The target is component II of anthranilate synthase from Bacteroidota, possibly a single domain of it, with the sequence: MLSPGPGVPSEAGILQEIVRKYGAEKDIFGVCLGHQGIGEVYGASLINLDQVYHGLSVKTRICLSDYIFDGLPQEFMCGRYHSWAVDPNSNLDQIEVTAADEKGNIMALRHKKYKVRGVQFHPESVLTENGKVIMKNWLNG

The starting design is a minibinder of 67 residues: MSEREEKLKKLLKKFFEEVLGSEAEVEVPEYGDGVFFIFIFPDGSIIAIYIADDEEIEKELEYFEEN

Here is the predicted structure of the unmutated complex.
């Protein structure tokens, strides 16, 4: 039995405080649980996956154009390390899903209005194709 | 903060500073069993990374050590 108890990222006080306080004013990029926290601040829920990703390289597909993906192929391999993800069936009214894996798990999202976005995968990992390009694109946008 | 967490902080800081071309302040608020890295850049941009436990810290370190 998987427990949604106190260890769930949704109880992260300081991440959510930062996003709520600065999201309308600052350029924010969330990675992994930071991405999940952004989803929660803007109304989404998290779902516990039936598969735990332990440093796996997994295919991710860009499903909505975003400048952070400029110059990347539509599909690329990503390093992943999580057992929770943003629930695609929850309230996504304020955010857009920009990438997903082959199972439909959300791999990237952004706020519809603010410069707040994130990725579930790890751009710093050698398992993530073009992770540096993503970060450089973010800087230049 | 443990020795592994300090090593990871330095590696992540180096990675993002090199990619973004500027120095960041790093805050590491305490947060449950995991570690939370907040990189604050001079233009006000923020990168937030949360790593849930020691096993994930080890895997993040492996990302840097395998290449």

In the starting complex, binder strand 3 pairs with the target through backbone hydrogen bonds to target Asp27, Phe29 and Val31. Binder helix 1 lies against target Glu124 and the helix bearing target Lys132, Met135 and Leu139. Binder strand 2 and a nearby loop cover target Ala12, Ile14, Leu15 and Ile18, while binder helix 2 reaches target Gly55, Tyr81 and His122. All structures and effects on binding described here are inferred by computation, not measured. Each mutant is built from, and compared with, the best design so far, called the template.

The substitution Tyr31→Glu, in a binder loop, is expected to leave affinity about the same. The tyrosine rests against target Glu11 and Ala12 and hydrogen-bonds to the Ala12 backbone. Glutamate instead bonds to the backbone of target Gly13 and Ile14. Exposed backbone amides at the start of a helix suit a carboxylate, so one polar anchor may simply replace another. The starting design remains the template.

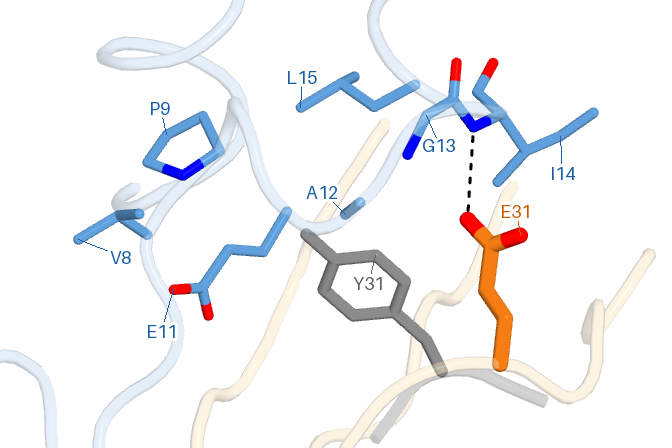
Binder Tyr31→Glu near target Glu11, Ala12, Gly13 and Ile14, with the old side chain in gray, the new one in orange and target residues in blue. Here and below, any dashes link polar atoms that lie close in one sampled model; some don't hold up in repeat predictions, and the text doesn't count them.

With Ser45→Ala in binder strand 3, the modelled interface deteriorates. Serine lies against target Trp138, whereas the mutant cannot be placed on the target with confidence. Only a hydroxyl is removed, which suggests that this group matters locally, although the contacts do not reveal how. Ser45 is retained.

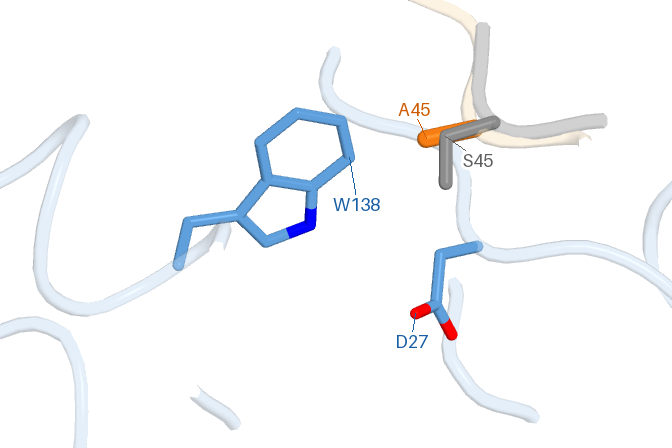
Binder Ser45→Ala beside target Asp27 and Trp138.

Lys59→Arg, in binder helix 2, makes little difference to predicted affinity and is not adopted. Both side chains lean on target Tyr81. Each is long, flexible and positively charged, so they probably serve equally well beside the aromatic ring.

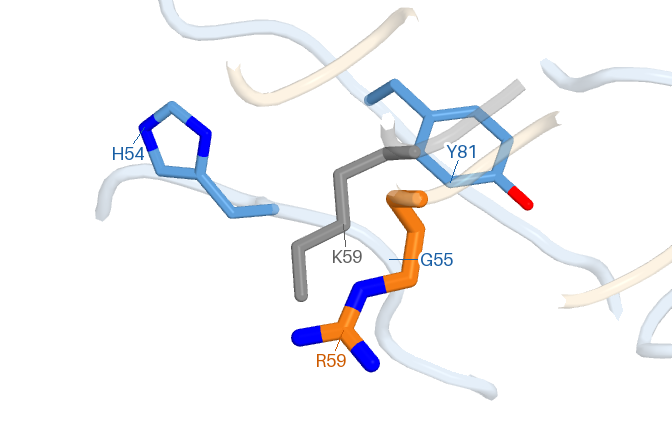
Binder Lys59→Arg with target His54, Gly55 and Tyr81.

In binder strand 3, Ala48→Lys is expected to reduce affinity greatly. The alanine backbone pairs with target Phe29 and Val31, and its methyl group sits in hydrophobic surroundings that include target Leu15 and Ile18. No reliable binding arrangement emerges for the mutant. A long, charged side chain is probably hard to bury here without disturbing the strand pairing, and alanine stays.

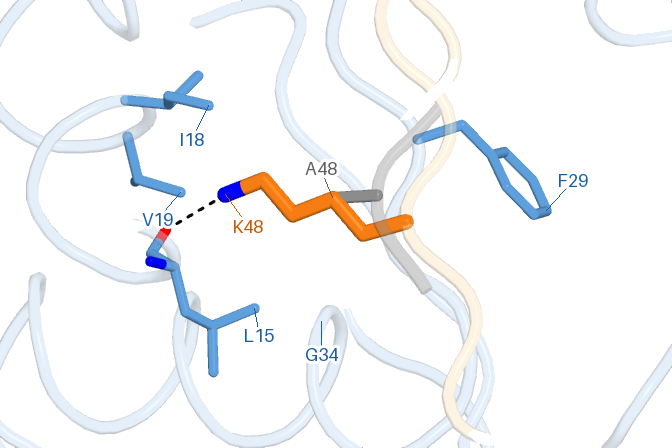
Binder Ala48→Lys among target Leu15, Ile18, Val19 and Phe29.

The next mutant combines Phe16→Tyr in binder helix 1, Phe36→Trp in strand 2 and Glu60→Met in helix 2, and the modelled interface improves. Tyr16 keeps the contact with target Met135 and uses its new hydroxyl to hydrogen-bond to target Glu124. Trp36 covers target Ile14 and Leu15, as phenylalanine does. Met60 gives up a hydrogen bond to target His122 but lies against both that residue and target Tyr81, and it removes a negative charge close to target Glu124. Binder Tyr63 also shifts toward target Tyr81 and bonds to the backbone of target Gly55. Relief of charge repulsion and the new hydrogen bonds are plausible contributors, but this mutant cannot separate them. All three substitutions enter the template.

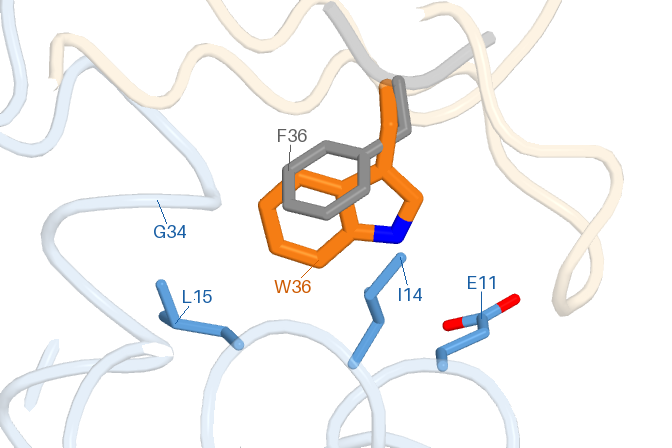
Binder Phe36→Trp against target Glu11, Ile14, Leu15 and Gly34.

Combining Phe15→Val in binder helix 1 with Ala48→Leu and Ile49→Gln in strand 3 is expected to reduce affinity sharply. The Phe15 ring spans target Pro123, Glu124 and Lys132, while the shorter valine only grazes Glu124. Leu48 preserves the backbone pairing and reaches target Ile18 and Ile28. Gln49 stays against target Val31 and adds hydrogen bonds to target His122 and Glu124. Added contacts thus need not make a better design: lost aromatic coverage, crowding at position 48 or burial of a polar amide could each outweigh them. The template is unchanged.

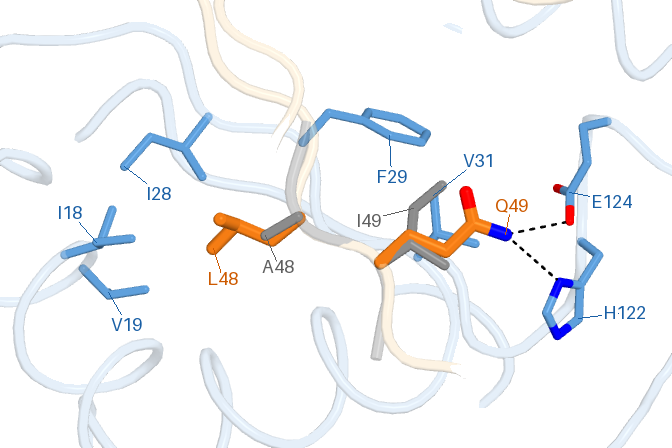
Binder Ala48→Leu and Ile49→Gln with target Ile18, Ile28, Val31, His122 and Glu124.

When Ile51→Ser is made at the end of binder strand 3, the modelled interface deteriorates severely. Isoleucine makes only a glancing contact with target His122, yet the mutant has no dependable placement on the target. The direct contacts do not explain so large an effect. Ile51, which is kept, may support the binder's own fold, since branched hydrophobic residues favor strands and fill protein cores.

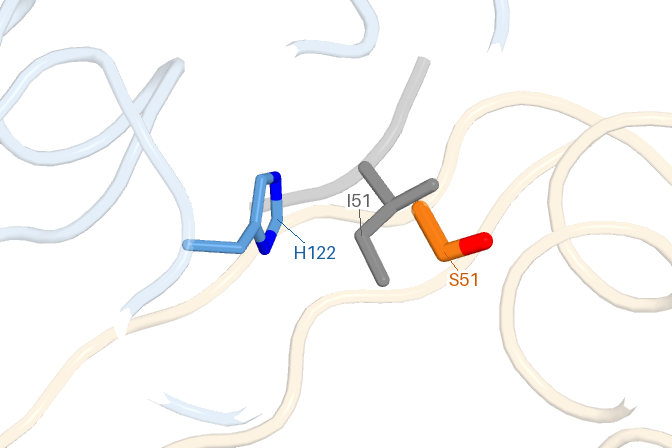
Binder Ile51→Ser near target His122.

Glu56→Met, in binder helix 2, is expected to enhance affinity. Glutamate touches target His54 and Tyr81, and methionine keeps these contacts while extending to target His82. A flexible, uncharged side chain probably fits this cluster of rings better than a carboxylate, which is costly to strip of water. Elsewhere, binder Tyr50 gains a backbone hydrogen bond with target Val31, and binder Ile46 and Ile51 settle against target Tyr22 and His122, respectively. This mutant becomes the template.

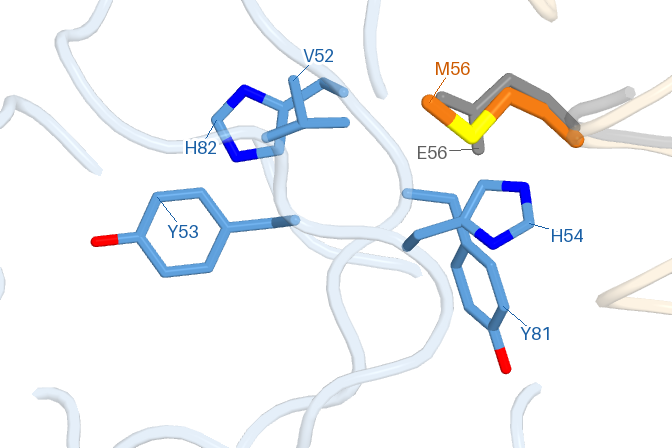
Binder Glu56→Met beside target His54, Tyr81 and His82.

Val19→Tyr in binder helix 1, Pro29→Leu in a loop and Ile47→Arg in strand 3 are introduced together, and the modelled interface deteriorates greatly. In the template, Val19 fits among target Lys132, Met135 and Lys136, Pro29 brushes target Ile14, and Ile47 meets target Trp138. The mutant's position is too uncertain to assign new contacts. A charge in the hydrophobic surroundings of position 47 is one possible cause and the bulk of Tyr19 another, but neither is tested alone. None of the three is kept.

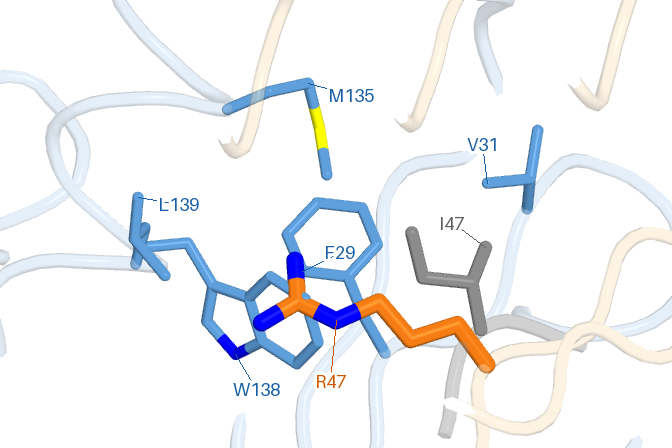
Binder Ile47→Arg, laid onto the template's pose, with target Phe29, Val31, Met135, Trp138 and Leu139.

On its own, Ile47→Leu is expected to reduce affinity. Leucine retains the contact with target Trp138 and adds target Phe29 and Met135, while binder Phe41 reaches target Trp138 and Leu139. However, binder Phe15, Val19 and Leu20 lose their respective contacts with target Pro123, Met135 and Trp138. Moving the branch point of the side chain seems to gain local packing at the expense of helix 1, and the template keeps isoleucine.

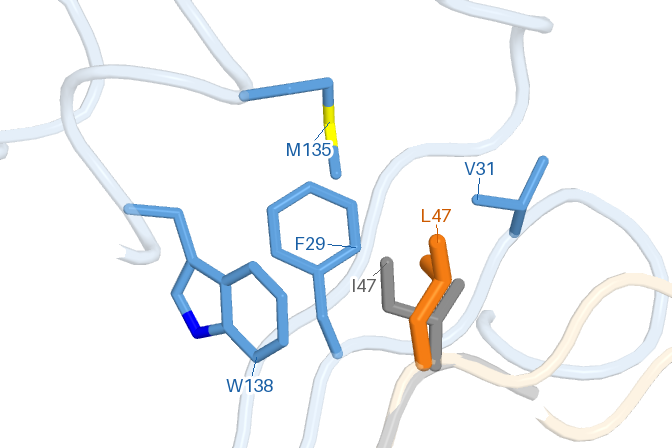
Binder Ile47→Leu among target Phe29, Val31, Met135 and Trp138.

For the mutant carrying Leu20→Phe in binder helix 1 with Ile46→Gly and Ala48→Ser in strand 3, a large reduction in affinity is expected. Template Leu20 nestles against target Met135, Trp138 and Leu139. Ile46 touches target Tyr22 and Ile28, and both it and binder Ala48 take part in the backbone pairing. The mutant yields no trustworthy complex. Glycine may loosen the strand, serine brings a hydroxyl into a nonpolar site, and phenylalanine may crowd the target helix, but their shares are unknown. The set is discarded.

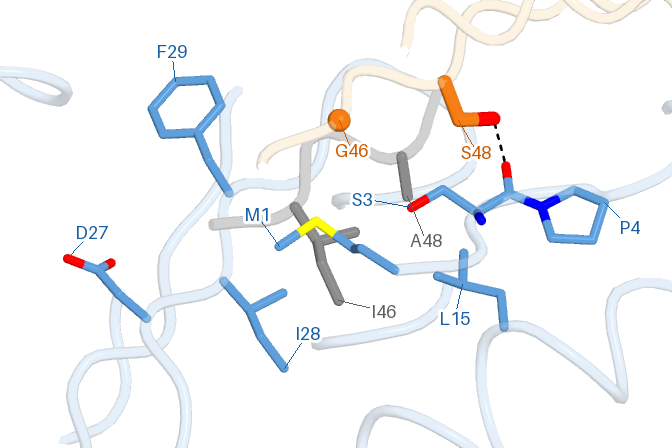
Binder Ile46→Gly and Ala48→Ser near target Leu15, Asp27, Ile28 and Phe29.

Lys59→Arg recurs, now alongside binder Met56 and Met60, and the modelled interface is about as good as before. Lysine here contacts target His54, Gly55 and Tyr81, and arginine keeps His54 and Tyr81. The two long, basic residues again appear interchangeable, and lysine remains.

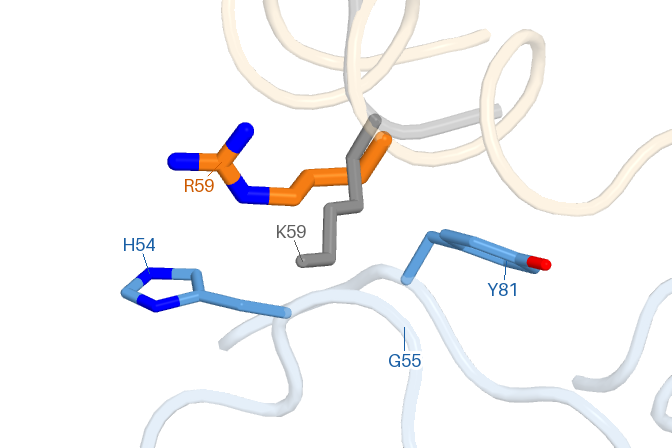
Binder Lys59→Arg next to target His54, Gly55 and Tyr81.

Further along binder helix 2, Phe64→Leu has no appreciable effect on expected affinity. Either residue lies against target Glu124, suggesting that this contact does not require an aromatic ring. The neighboring binder Tyr63 trades its hydrogen bond to target Gly55 for a backbone bond with target Val126. The substitution is not carried forward.

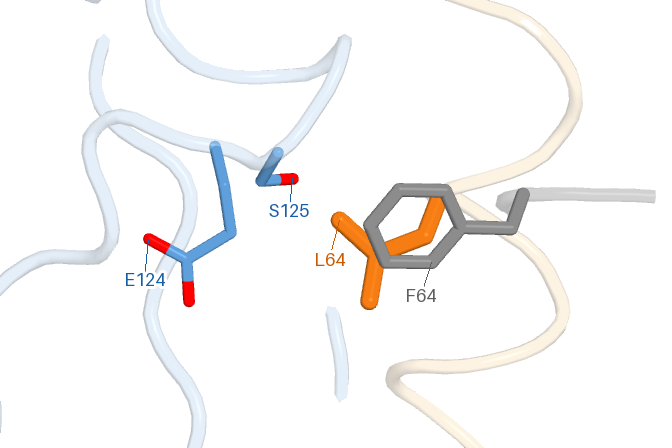
Binder Phe64→Leu beside target Glu124 and Ser125.

With Tyr63→Glu in the same helix, the modelled interface deteriorates. Tyrosine bonds to the backbone of target Gly55 and spreads across target Tyr81, Val126 and Leu127. Glutamate hydrogen-bonds to target Tyr81 and still touches Leu127, but no longer reaches Gly55 or Val126. The new bond apparently cannot replace a broad ring with a polar tip, so Tyr63 stays.

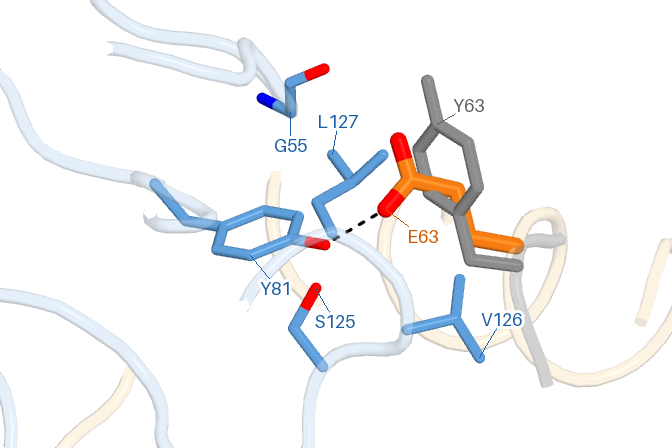
Binder Tyr63→Glu with target Gly55, Tyr81, Val126 and Leu127.

Joining Ile47→Leu in binder strand 3 to Glu55→Ala and Lys59→Val in helix 2 is expected to reduce affinity. Leu47 again adds target Phe29 and Met135, and binder Val19 and Leu20 again lose contacts with the target helix. Ala55 lacks the glutamate's steady contact with target His54, and Val59 holds target Tyr81 but falls short of His54 and Gly55. Because Ile47→Leu is unfavorable alone, the cost of shortening the helix 2 residues, if any, is unclear. The template stands.

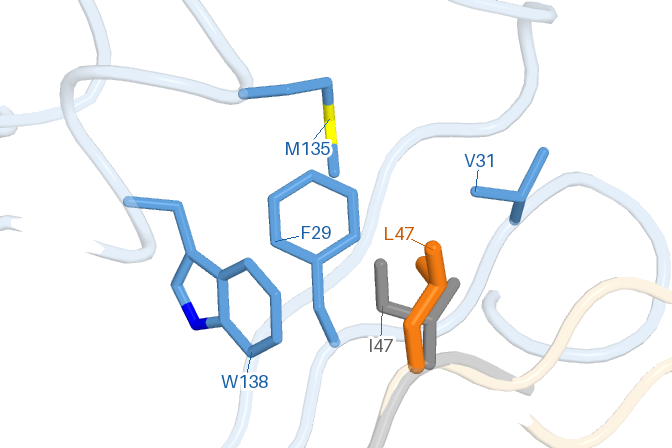
Binder Ile47→Leu beside target Phe29, Val31, Met135 and Trp138.

Trp36→Phe restores the starting residue in binder strand 2, and the modelled interface improves. Tryptophan contacts target Glu11, Ile14, Leu15 and Gly34, whereas phenylalanine sits on the wholly hydrophobic group of target Ile14, Leu15 and Ile18. Binder Tyr31 also gains contact with target Ala12. The smaller ring probably fits this patch more closely. The earlier gain that came with Phe36→Trp is therefore likely to stem from one or both of its companion substitutions. Phe36 is taken into the template.

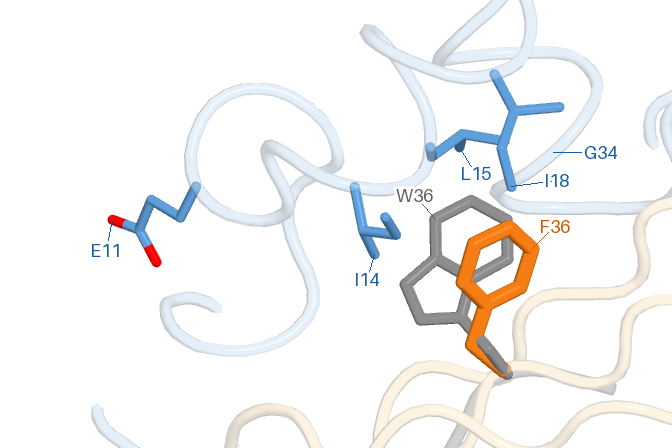
Binder Trp36→Phe against target Glu11, Ile14, Leu15, Ile18 and Gly34.

Together, Phe15→Leu and Tyr16→Phe in binder helix 1 and Tyr31→Ile in the loop are expected to reduce affinity greatly. In the template, Phe15 covers target Pro123, Glu124 and Lys132, Tyr16 bonds to target Glu124, and Tyr31 touches target Ala12. How the mutant would sit on the target is unresolved. Phe16 cannot form the tyrosine's hydrogen bond and Leu15 offers less surface, so a weaker hold around target Glu124 is plausible, though the loop change may also contribute. These substitutions are not retained.

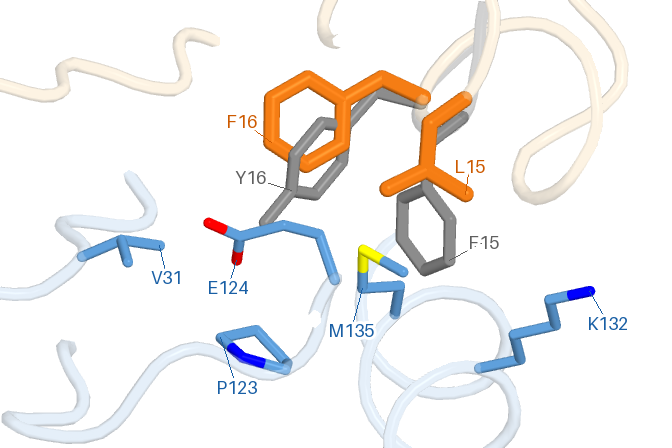
Binder Phe15→Leu and Tyr16→Phe with target Pro123, Glu124, Lys132 and Met135.

The best design overall differs from the start by Phe16→Tyr, Glu56→Met and Glu60→Met. Its interface is predicted with confidence, and its expected affinity is far higher than that of the starting design. Its sequence is: MSEREEKLKKLLKKFYEEVLGSEAEVEVPEYGDGVFFIFIFPDGSIIAIYIADDEMIEKMLEYFEEN

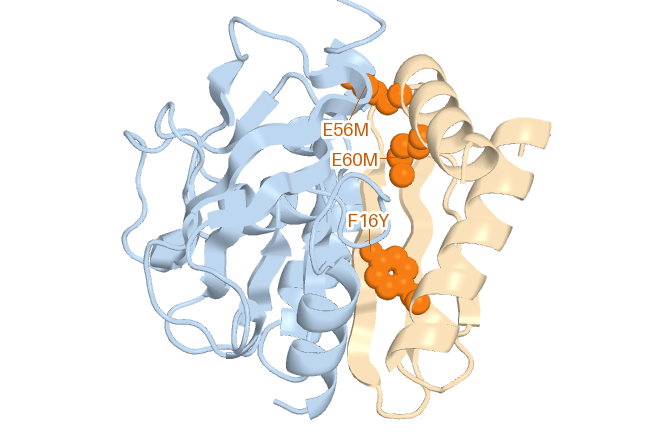
The final complex, with the target in pale blue, the binder in pale orange and the side chains that differ from the start as orange spheres.

The predictions favor a binder whose strand 3 pairs with the target backbone from Asp27 to Leu33, using binder Ile46, Ala48 and Tyr50. Along this strand they prefer serine at 45, isoleucine at 47 and 51, and a small nonpolar residue at 48. Beside it, phenylalanine at binder position 36 suits target Ile14, Leu15 and Ile18 better than tryptophan does. In helix 1, the favored arrangement places binder Phe15 and the hydrogen-bonding Tyr16 by target Glu124, with Val19 and Leu20 against the helix around target Met135, although this evidence comes only from combined substitutions.

In helix 2, the predictions favor methionine at binder positions 56 and 60, facing the rings of target His54, Tyr81, His82 and His122, with only the benefit at 56 shown in isolation. They also favor tyrosine at 63, and tolerate glutamate at 31, arginine at 59 and leucine at 64. They argue against acidic residues at 56, 63 and probably 60, and against charged or polar replacements for the hydrophobic residues of strand 3. They also disfavor extra packing on that strand when it costs helix 1 its contacts with the target.